Substitutions in a minibinder against bacterial phosphoglycolate phosphatase

The surface this binder covered lies mostly near the C-terminal end of a bacterial phosphoglycolate phosphatase. It is a leucine-rich patch built from strands, helices and their connecting loops, with arginine, lysine and aspartate side chains among and around the nonpolar ones. The binder, 67 residues long, lay against it with its second and third helices. All structures and binding outcomes here were computed, not measured.

Target sequence: MNYQGVIFDLDGTLLDTIEDITVALNTVMSQHGFRQFSIEEAKKMVGDGMRELMVRAKPELAGQMELIDALVNEFRQEYAKVWREHSRPYPGIPELLTELNKKGLKLAVLSNKAHPFTEIMVKELLPVPFQAVRGARPEVPLKPDPAAARLILKDLNLTPAEALYVGDTAVDMKTALEAGLTPVGVLWGFREARELLDSGARALLLKPADLLPLVFDEKRS

Starting binder: MTPEERAQLERDVAELRALARKLGLTPEEEEDIIAKFRRIFAVVAGDAALRRKLLRTSIYLIEEAAR

Predicted complex (target, then binder):
């Protein structure tokens, strides 16, 4: 057993949040007479924080920081109204987390989602305590910068070699590689095998239970 | 999938099976990894570089299961 911890992304990895994100996005866009997005389009836009989501939704405003900040504020307000409506763990995630917690693994969440949402959603929607939960904060660079992942490793008192990083996007794979963590990609989330392989996934999982053999290795030596 | 891609799939599967057996995986562990490999290969079959990356991820899974 070479892994004592797992760091998880939230959106598209632990929680299926895309419908609520898409509703909030489209509400903001509609208020300004801008185009609407499908769920499949939104999946390709999420993962780099709220600012980048607004830039991707209205690229004509890229570089207009005050206007983008206004859209970010509006998105935050709308998302606060709707995040409970459809967001739920992916099938198999509650069982996986319960088994990892029972076996004494250290569990953490790292997300580019704003920290207050990250905290409340982990607390309300997931069935186990996490030893560290970090969403986006102004003082810490977003993923794929490894700074927040390194802070989590410090919170867990683990070396990078002792933890897996589990996520559903290239941002997650890049974060893991830069932090020295083993990058594990999941195929039930927002992005596809091509992106995960191209960005350096060490393993690909089809379902949450597929993580268990990577963590536990008791009978071969 | 083209005939050439199918032939490559079966060569890669044979390689993974040989490694799994050499390292002492159970038949159940072997078949689980092979089934995952086949499913993902179908998605990336047209890209030789991605096929090679996929093969390496499956080798990693075998090696970890054997530890």
């Amino acid at each position: 057993m070479n892994y004592q911890g797992v760091i998880f992304d939230l959106d598209g990895t632990l929680l299926d949040t895309i419908e609520d994100i898409t509703v909030a996005l489209n509400t903001v866009m509609s208020q300004h007479g801008f185009r609407q997005f499908s769920i499949e389009e939104a999946k390709k836009m999420v993962g780099d924080g709220m600012r980048e989501l607004m830039v991707r939704a209205k690229p004509e405003l890229a570089g207009q920081m005050e206007l983008i900040d206004a859209l970010v504020n509006e998105f935050r307000q709308e998302y606060a109204k709707v995040w409970r409506e459809h967001s739920r763990p992916y099938p198999g995630i509650p069982e996986l987390l319960t088994e990892l917690n029972k076996k004494g693994l250290k569990l953490a969440v790292l997300s580019n989602k704003a920290h207050p949402f990250t905290e409340i959603m982990v607390k309300e929607l997931l069935p186990v305590p996490f030893q560290a939960v970090r969403g986006a904060r102004p003082e810490v660079p977003l993923k794929p910068d490894p700074a927040a992942a390194r802070l989590i490793l410090k919170d867990l008192n683990l070396t990078p070699a002792e933890a897996l990083y589990v996520g559903d996007t290239a941002v997650d794979m890049k974060t893991a590689l830069e932090a020295g963590l083993t990058p594990v990609g999941v195929l039930w989330g927002f992005r596809e095998a091509r992106e995960l392989l191209d960005s350096g996934a060490r393993a690909l999982l089809l379902k949450p239970a597929d993580l268990l053999p990577l963590v536990f290795d008791e009978k071969r030596s | 999938m083209t005939p050439e891609e199918r032939a490559q799939l079966e060569r890669d599967v044979a390689e993974l099976r040989a490694l799994a057996r050499k390292l002492g995986l159970t038949p159940e562990e072997e078949e689980d990894i092979i089934a995952k490999f086949r499913r993902i290969f179908a998605v990336v079959a047209g890209d030789a570089a991605l096929r090679r990356k996929l093969l390496r991820t499956s080798i990693y899974l075998i090696e970890e299961a054997a530890r």

Each step made one or two substitutions in the template, meaning the best design up to that point.

The first step combined L50V and Y60V in helix 3. Binder Leu50 had rested against target Arg194, Leu197 and Asp198, while Tyr60 lay on target Arg202 and Ala203 and hydrogen-bonded to Tyr3. Judged against the template, the variant's predicted hold on the target was looser. It could not be placed reliably on the target. Valine is shorter than either residue and less comfortable in a helix, but the loss could not be assigned to one substitution.

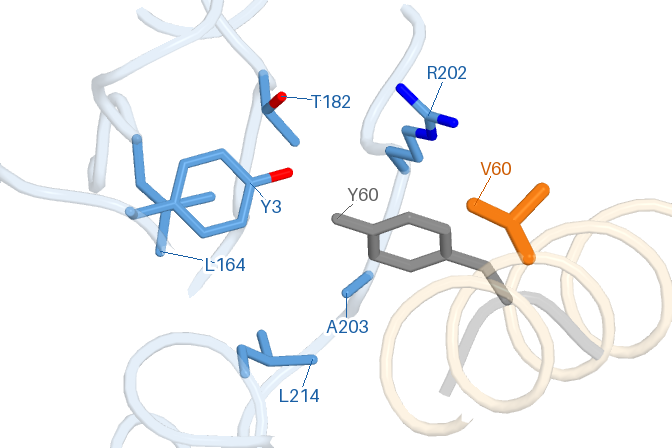
Y60V near target Tyr3, Arg202 and Ala203, with the old side chain gray, the new one orange and target residues blue. Only one of the repeated predictions is pictured each time, with dashes for its possible hydrogen bonds; the description keeps to bonds found in a majority of the models.

Step two made Y60F at that same tyrosine, removing its hydroxyl. Built into the template, the substitution greatly tightened predicted binding, and it was carried forward. Phe60 lost the hydrogen bond to target Tyr3 but kept Arg202 and Ala203 and added Thr182. Elsewhere, binder Glu29 paired with target Lys219, and binder Leu50 came off Asp198. The site probably suits a nonpolar ring better than a hydroxyl that must shed water to bind.

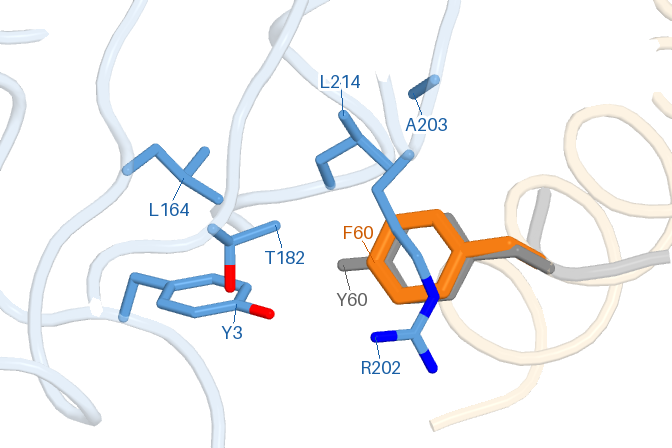
Y60F among target Tyr3, Thr182, Arg202 and Ala203.

Next came T57S, at a helix 3 threonine that sat against target Arg202 and Ala203. Put simply, the binder was predicted to stick less tightly. Serine only grazed those two residues, and the salt bridge from binder Glu29 to target Lys219 disappeared. Threonine's methyl group apparently supplied useful packing, and Thr57 stayed.

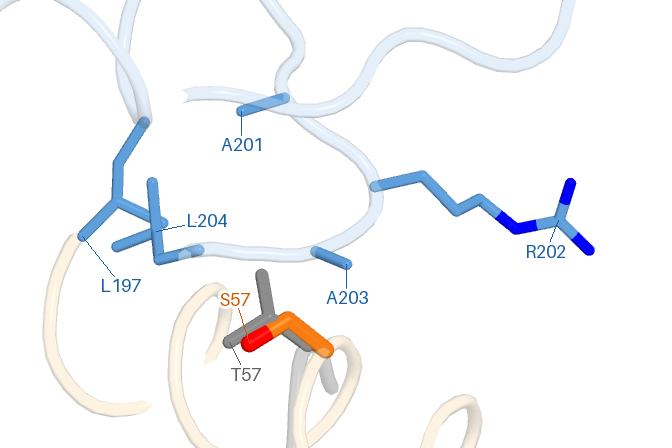
T57S beside target Arg202 and Ala203.

Step four, E64D, shortened a helix 3 glutamate that leaned on target Leu214. My read of the prediction was probably a large loss in affinity. Asp64 met target Met1 instead, and binder Leu61 lost its contact with Ala203. Since the charge was unchanged, glutamate likely mattered for its reach toward Leu214, and perhaps for its greater helix propensity.

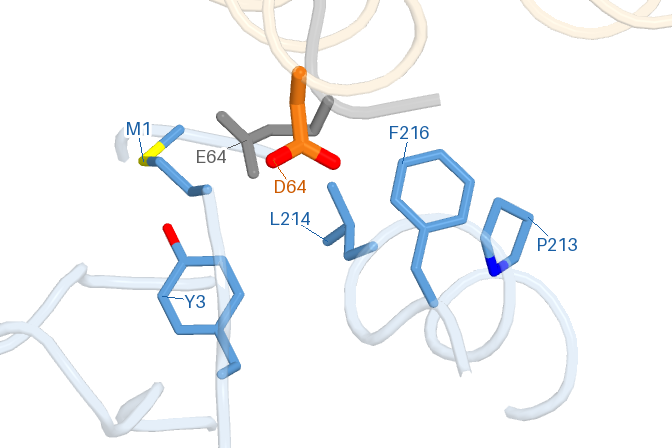
E64D with target Met1 and Leu214.

Step five made T26E in the loop before helix 2, where threonine just brushed target Lys219. Compared with the template, the variant's modelled hold was firmer, and Glu26 was kept. It had no persistent partner on the target, so the contacts did not explain the gain.

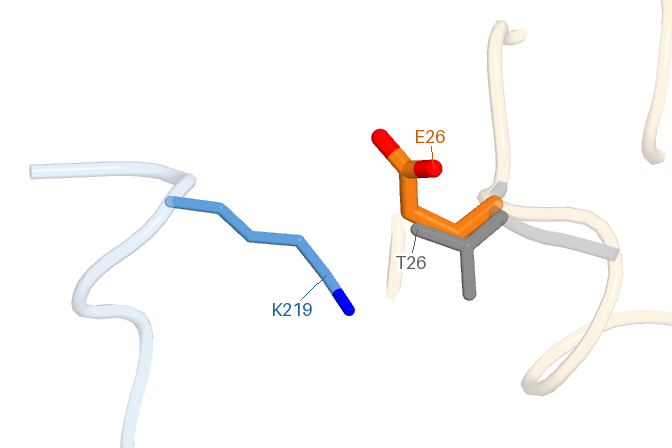
T26E and target Lys219.

In step six, L61Q replaced a helix 3 leucine that touched target Ala203 and Leu214. Introduced into the template, it tightened computed binding and was retained. Gln61 kept both contacts and added a hydrogen bond to the backbone of target Leu204. Its methylenes seem to have done the leucine's packing while its amide satisfied a polar group on the target's strand.

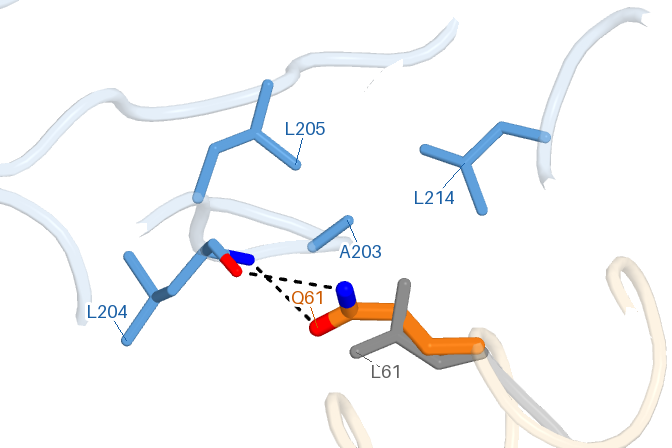
L61Q beside target Ala203, Leu204 and Leu214.

Step seven tried L50K on the template, which now carried Y60F, T26E and L61Q. Here the leucine lay across target Arg194, Leu197 and Asp198. In plain terms, the binder was expected to stick far less tightly. Lys50 formed a salt bridge with Asp198, but it left Leu197 and brought a positive charge close to Arg194, which lost its bridge to binder Asp47. Repulsion and lost nonpolar contact probably outweighed the new ion pair.

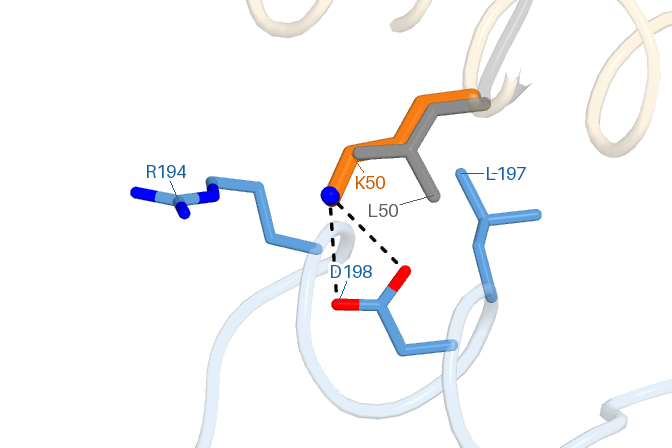
L50K against target Arg194, Leu197 and Asp198.

Step eight was K36R in helix 2, where the lysine in this template rested on target Leu206. I read the prediction as probably no real difference in affinity, and lysine stayed. Arg36 touched Leu206 and formed a salt bridge with target Asp210, while a backbone hydrogen bond appeared between binder Val43 and target Arg194. Lysine had made the same bridge in the starting design, so arginine may have offered little new.

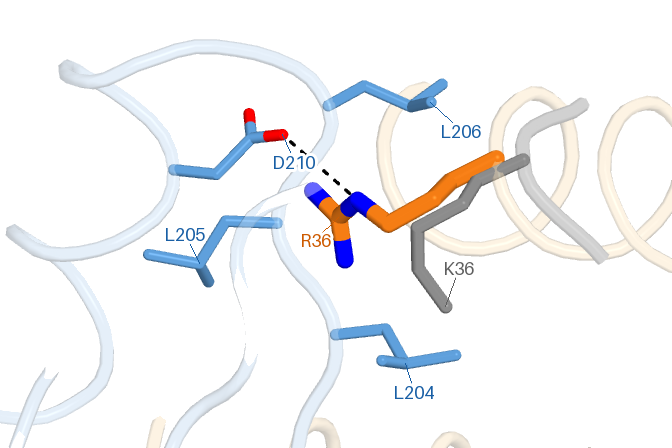
K36R near target Leu206 and Asp210.

Step nine, E26D, shortened the loop glutamate, which had no lasting target contact. Set against the template, the predicted hold was neither firmer nor looser, so Glu26 remained. Aspartate found no partner either. Target Arg194 gained a backbone hydrogen bond with binder Val43 and lost its bridge to binder Asp47. Side-chain length seemed unimportant for an acid in this loop.

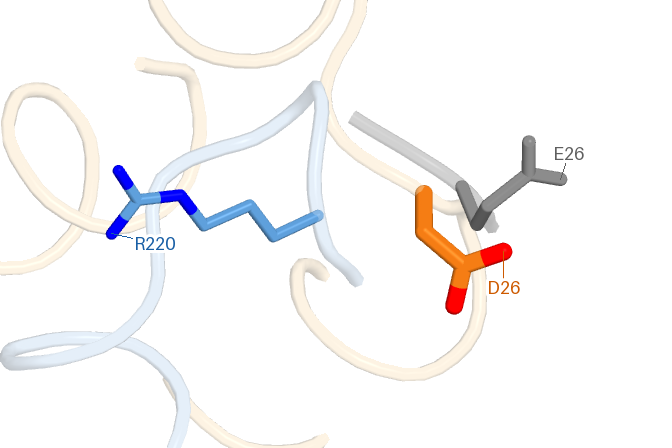
E26D and target Arg220.

Step ten paired V43S, near the end of helix 2, with G46D in the following loop. Val43 had only skimmed target Arg194, and Gly46 had no regular contact. Engineered into the template, the pair tightened predicted binding, and both were carried forward. Ser43 made a backbone hydrogen bond with Arg194, Asp46 formed a salt bridge to it, and binder Val44 now settled against it too. Surrounding that arginine was the likely benefit, although neither substitution was tested alone.

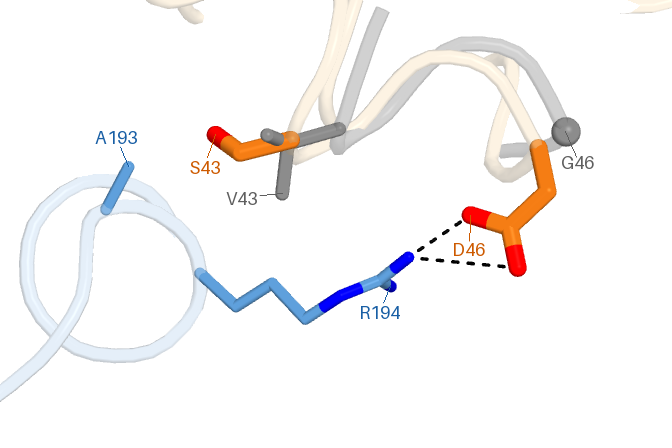
V43S and G46D near target Ala193 and Arg194.

L50N and R67M came together in step eleven. Leu50 still covered target Arg194, Leu197 and Asp198, while the binder's terminal Arg67 made glancing contact with target Met1, Asp217 and Lys219. Simply put, this variant was modelled to stick less tightly. Asn50 kept Leu197 and hydrogen-bonded to Asp198 but gave up Arg194, and Met67 only brushed the target's chain ends. I suspect the loss of leucine's packing, as with L50K, though R67M may have contributed.

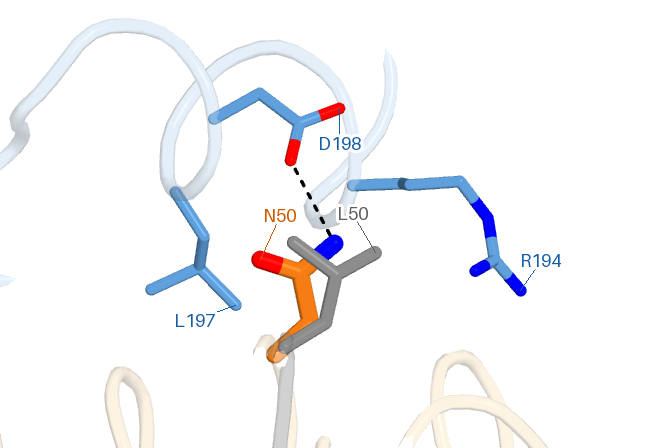
L50N against target Arg194, Leu197 and Asp198.

Step twelve reversed a charge with K36E. The lysine now lay against target Leu206 and Asp210, forming a salt bridge with the latter. My reading was probably no real change in predicted affinity, and the template stood. Glu36 stayed on Leu206 and paired with target Lys207, at the price of sitting near Asp210. With both charges on offer, this part of the target can apparently accommodate either sign.

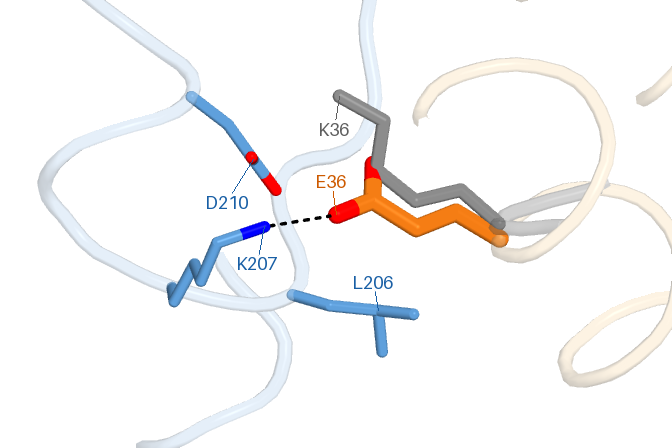
K36E among target Leu206, Lys207 and Asp210.

Step thirteen, L54Y, enlarged a helix 3 leucine that touched target Leu197. Relative to the template, the computed hold was looser. Tyr54 kept Leu197 and reached target Leu204, but binder Ile40 lost its own contact with Leu204. The ring may have crowded out a neighbor that was already well seated.

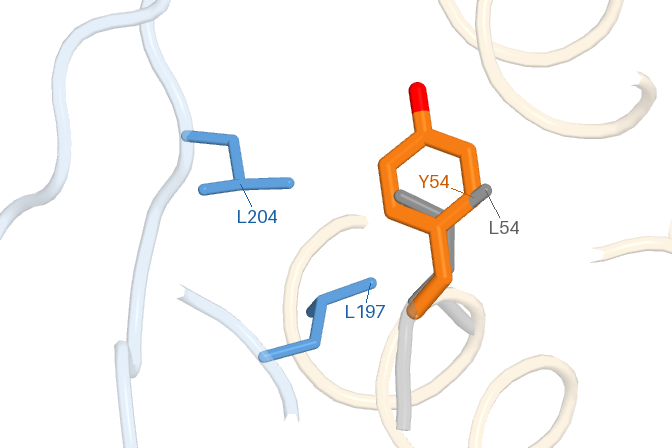
L54Y beside target Leu197 and Leu204.

Step fourteen combined K53N and Q61M in helix 3. Lys53 had lain on target Leu197 and paired with Asp198, while Gln61 touched target Ala203 and Leu214 and bonded to the Leu204 backbone. Placed in the template, the substitutions loosened predicted binding. The binder also docked differently, with Asn53 taking over Gln61's former contacts and Met61 lying on target Ala193, Arg194 and Leu197. Removing a salt bridge and a hydrogen bond together may have left the original arrangement poorly anchored, but their separate effects were unknown.

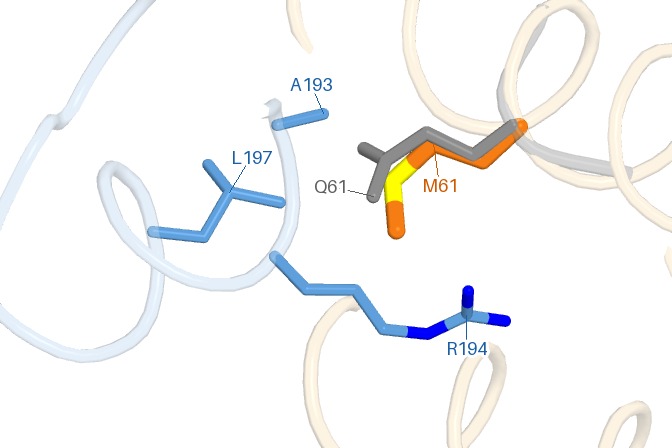
Q61M near target Ala193, Arg194 and Leu197, with the old binder laid onto the new pose.

Step fifteen repeated K36R, now in the template carrying Ser43 and Asp46, where the lysine touched target Leu206 and bridged to Asp210. In short, the binder was predicted to stick much as before, and lysine was kept. Arginine reproduced the same contacts, again suggesting a position tolerant of long, charged side chains.

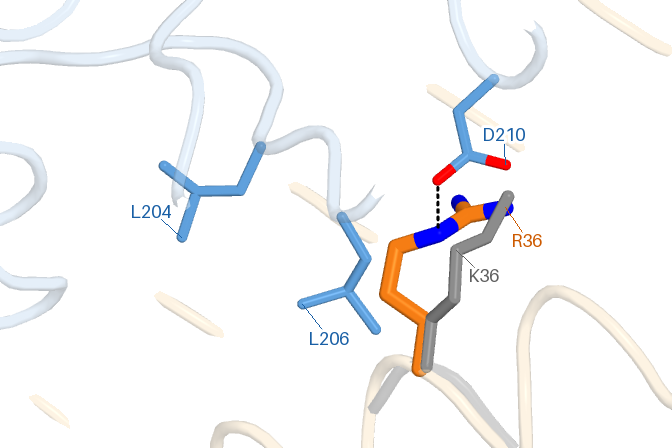
K36R with target Leu204, Leu206 and Asp210.

Step sixteen joined K22E in helix 1 to the reversion E26T. Neither old residue had a consistent target contact. I took the prediction to mean probably no real difference in affinity, and the template was unchanged. Thr26 grazed target Arg220, which also gained a salt bridge with binder Glu29 and a backbone hydrogen bond with binder Ala65. Glu22 stayed clear of the target. It may have made up for the negative charge lost at position 26, or Glu26 may have mattered less in this template.

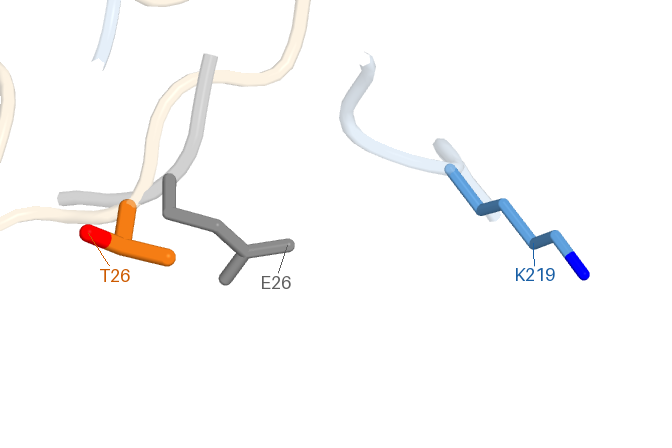
E26T and target Lys219.

Step seventeen made L25E, at a loop leucine with no stable contact on the target. Judged against the template, the variant's predicted hold was far looser, and no dependable binding arrangement emerged. Interface contacts did not account for this. Leu25 may help hold the binder's own helices together, a job a charged side chain would do poorly.

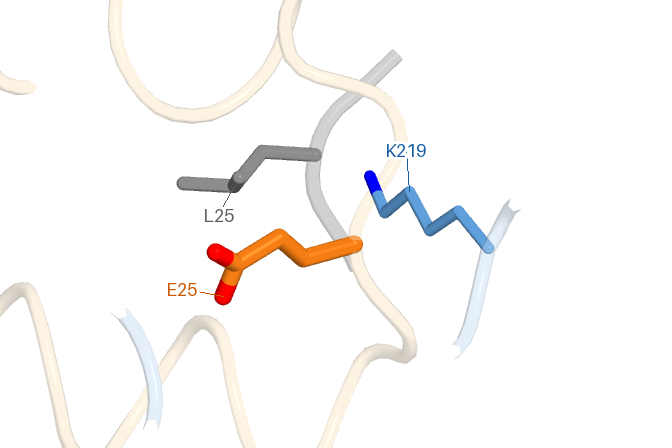
L25E and target Lys219, with the variant laid onto the earlier design's pose.

The best design overall was the template from step ten, carrying T26E, V43S, G46D, Y60F and L61Q. Its predicted binding was far stronger than that of the starting binder.

Final binder: MTPEERAQLERDVAELRALARKLGLEPEEEEDIIAKFRRIFASVADDAALRRKLLRTSIFQIEEAAR

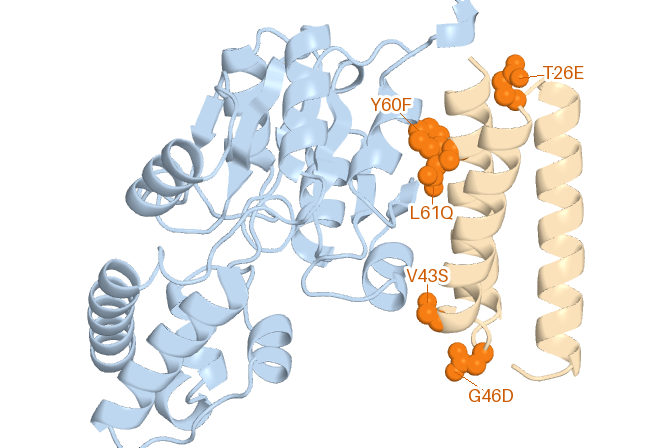
The whole final complex, with the target pale blue, the binder pale orange and side chains that differ from the start as orange spheres.

For this target, the predictions favored close nonpolar packing along binder helix 3: leucine at 50 and 54 over target Leu197, threonine at 57 and phenylalanine at 60 over Arg202 and Ala203, and a glutamate at 64 long enough to reach Leu214. In helix 2, Arg39 and Ile40 covered more of the leucine patch, though neither was varied. Polar groups were favored where they had a specific partner, with glutamine at 61 bonding to the target's Leu204 backbone, and serine at 43 and aspartate at 46, as a pair, engaging target Arg194. Binder Lys53 supplied a salt bridge to target Asp198. Position 36 accepted lysine, arginine or glutamate, and the benefit of an acid at 26 remained unexplained.

The predictions argued against shortening the side chains at 57 or 64, placing a positive charge at 50 beside target Arg194, putting a bulky ring at 54, or replacing Lys53 and Gln61 together. They also favored keeping binder Leu25, even though it made no lasting contact with the target.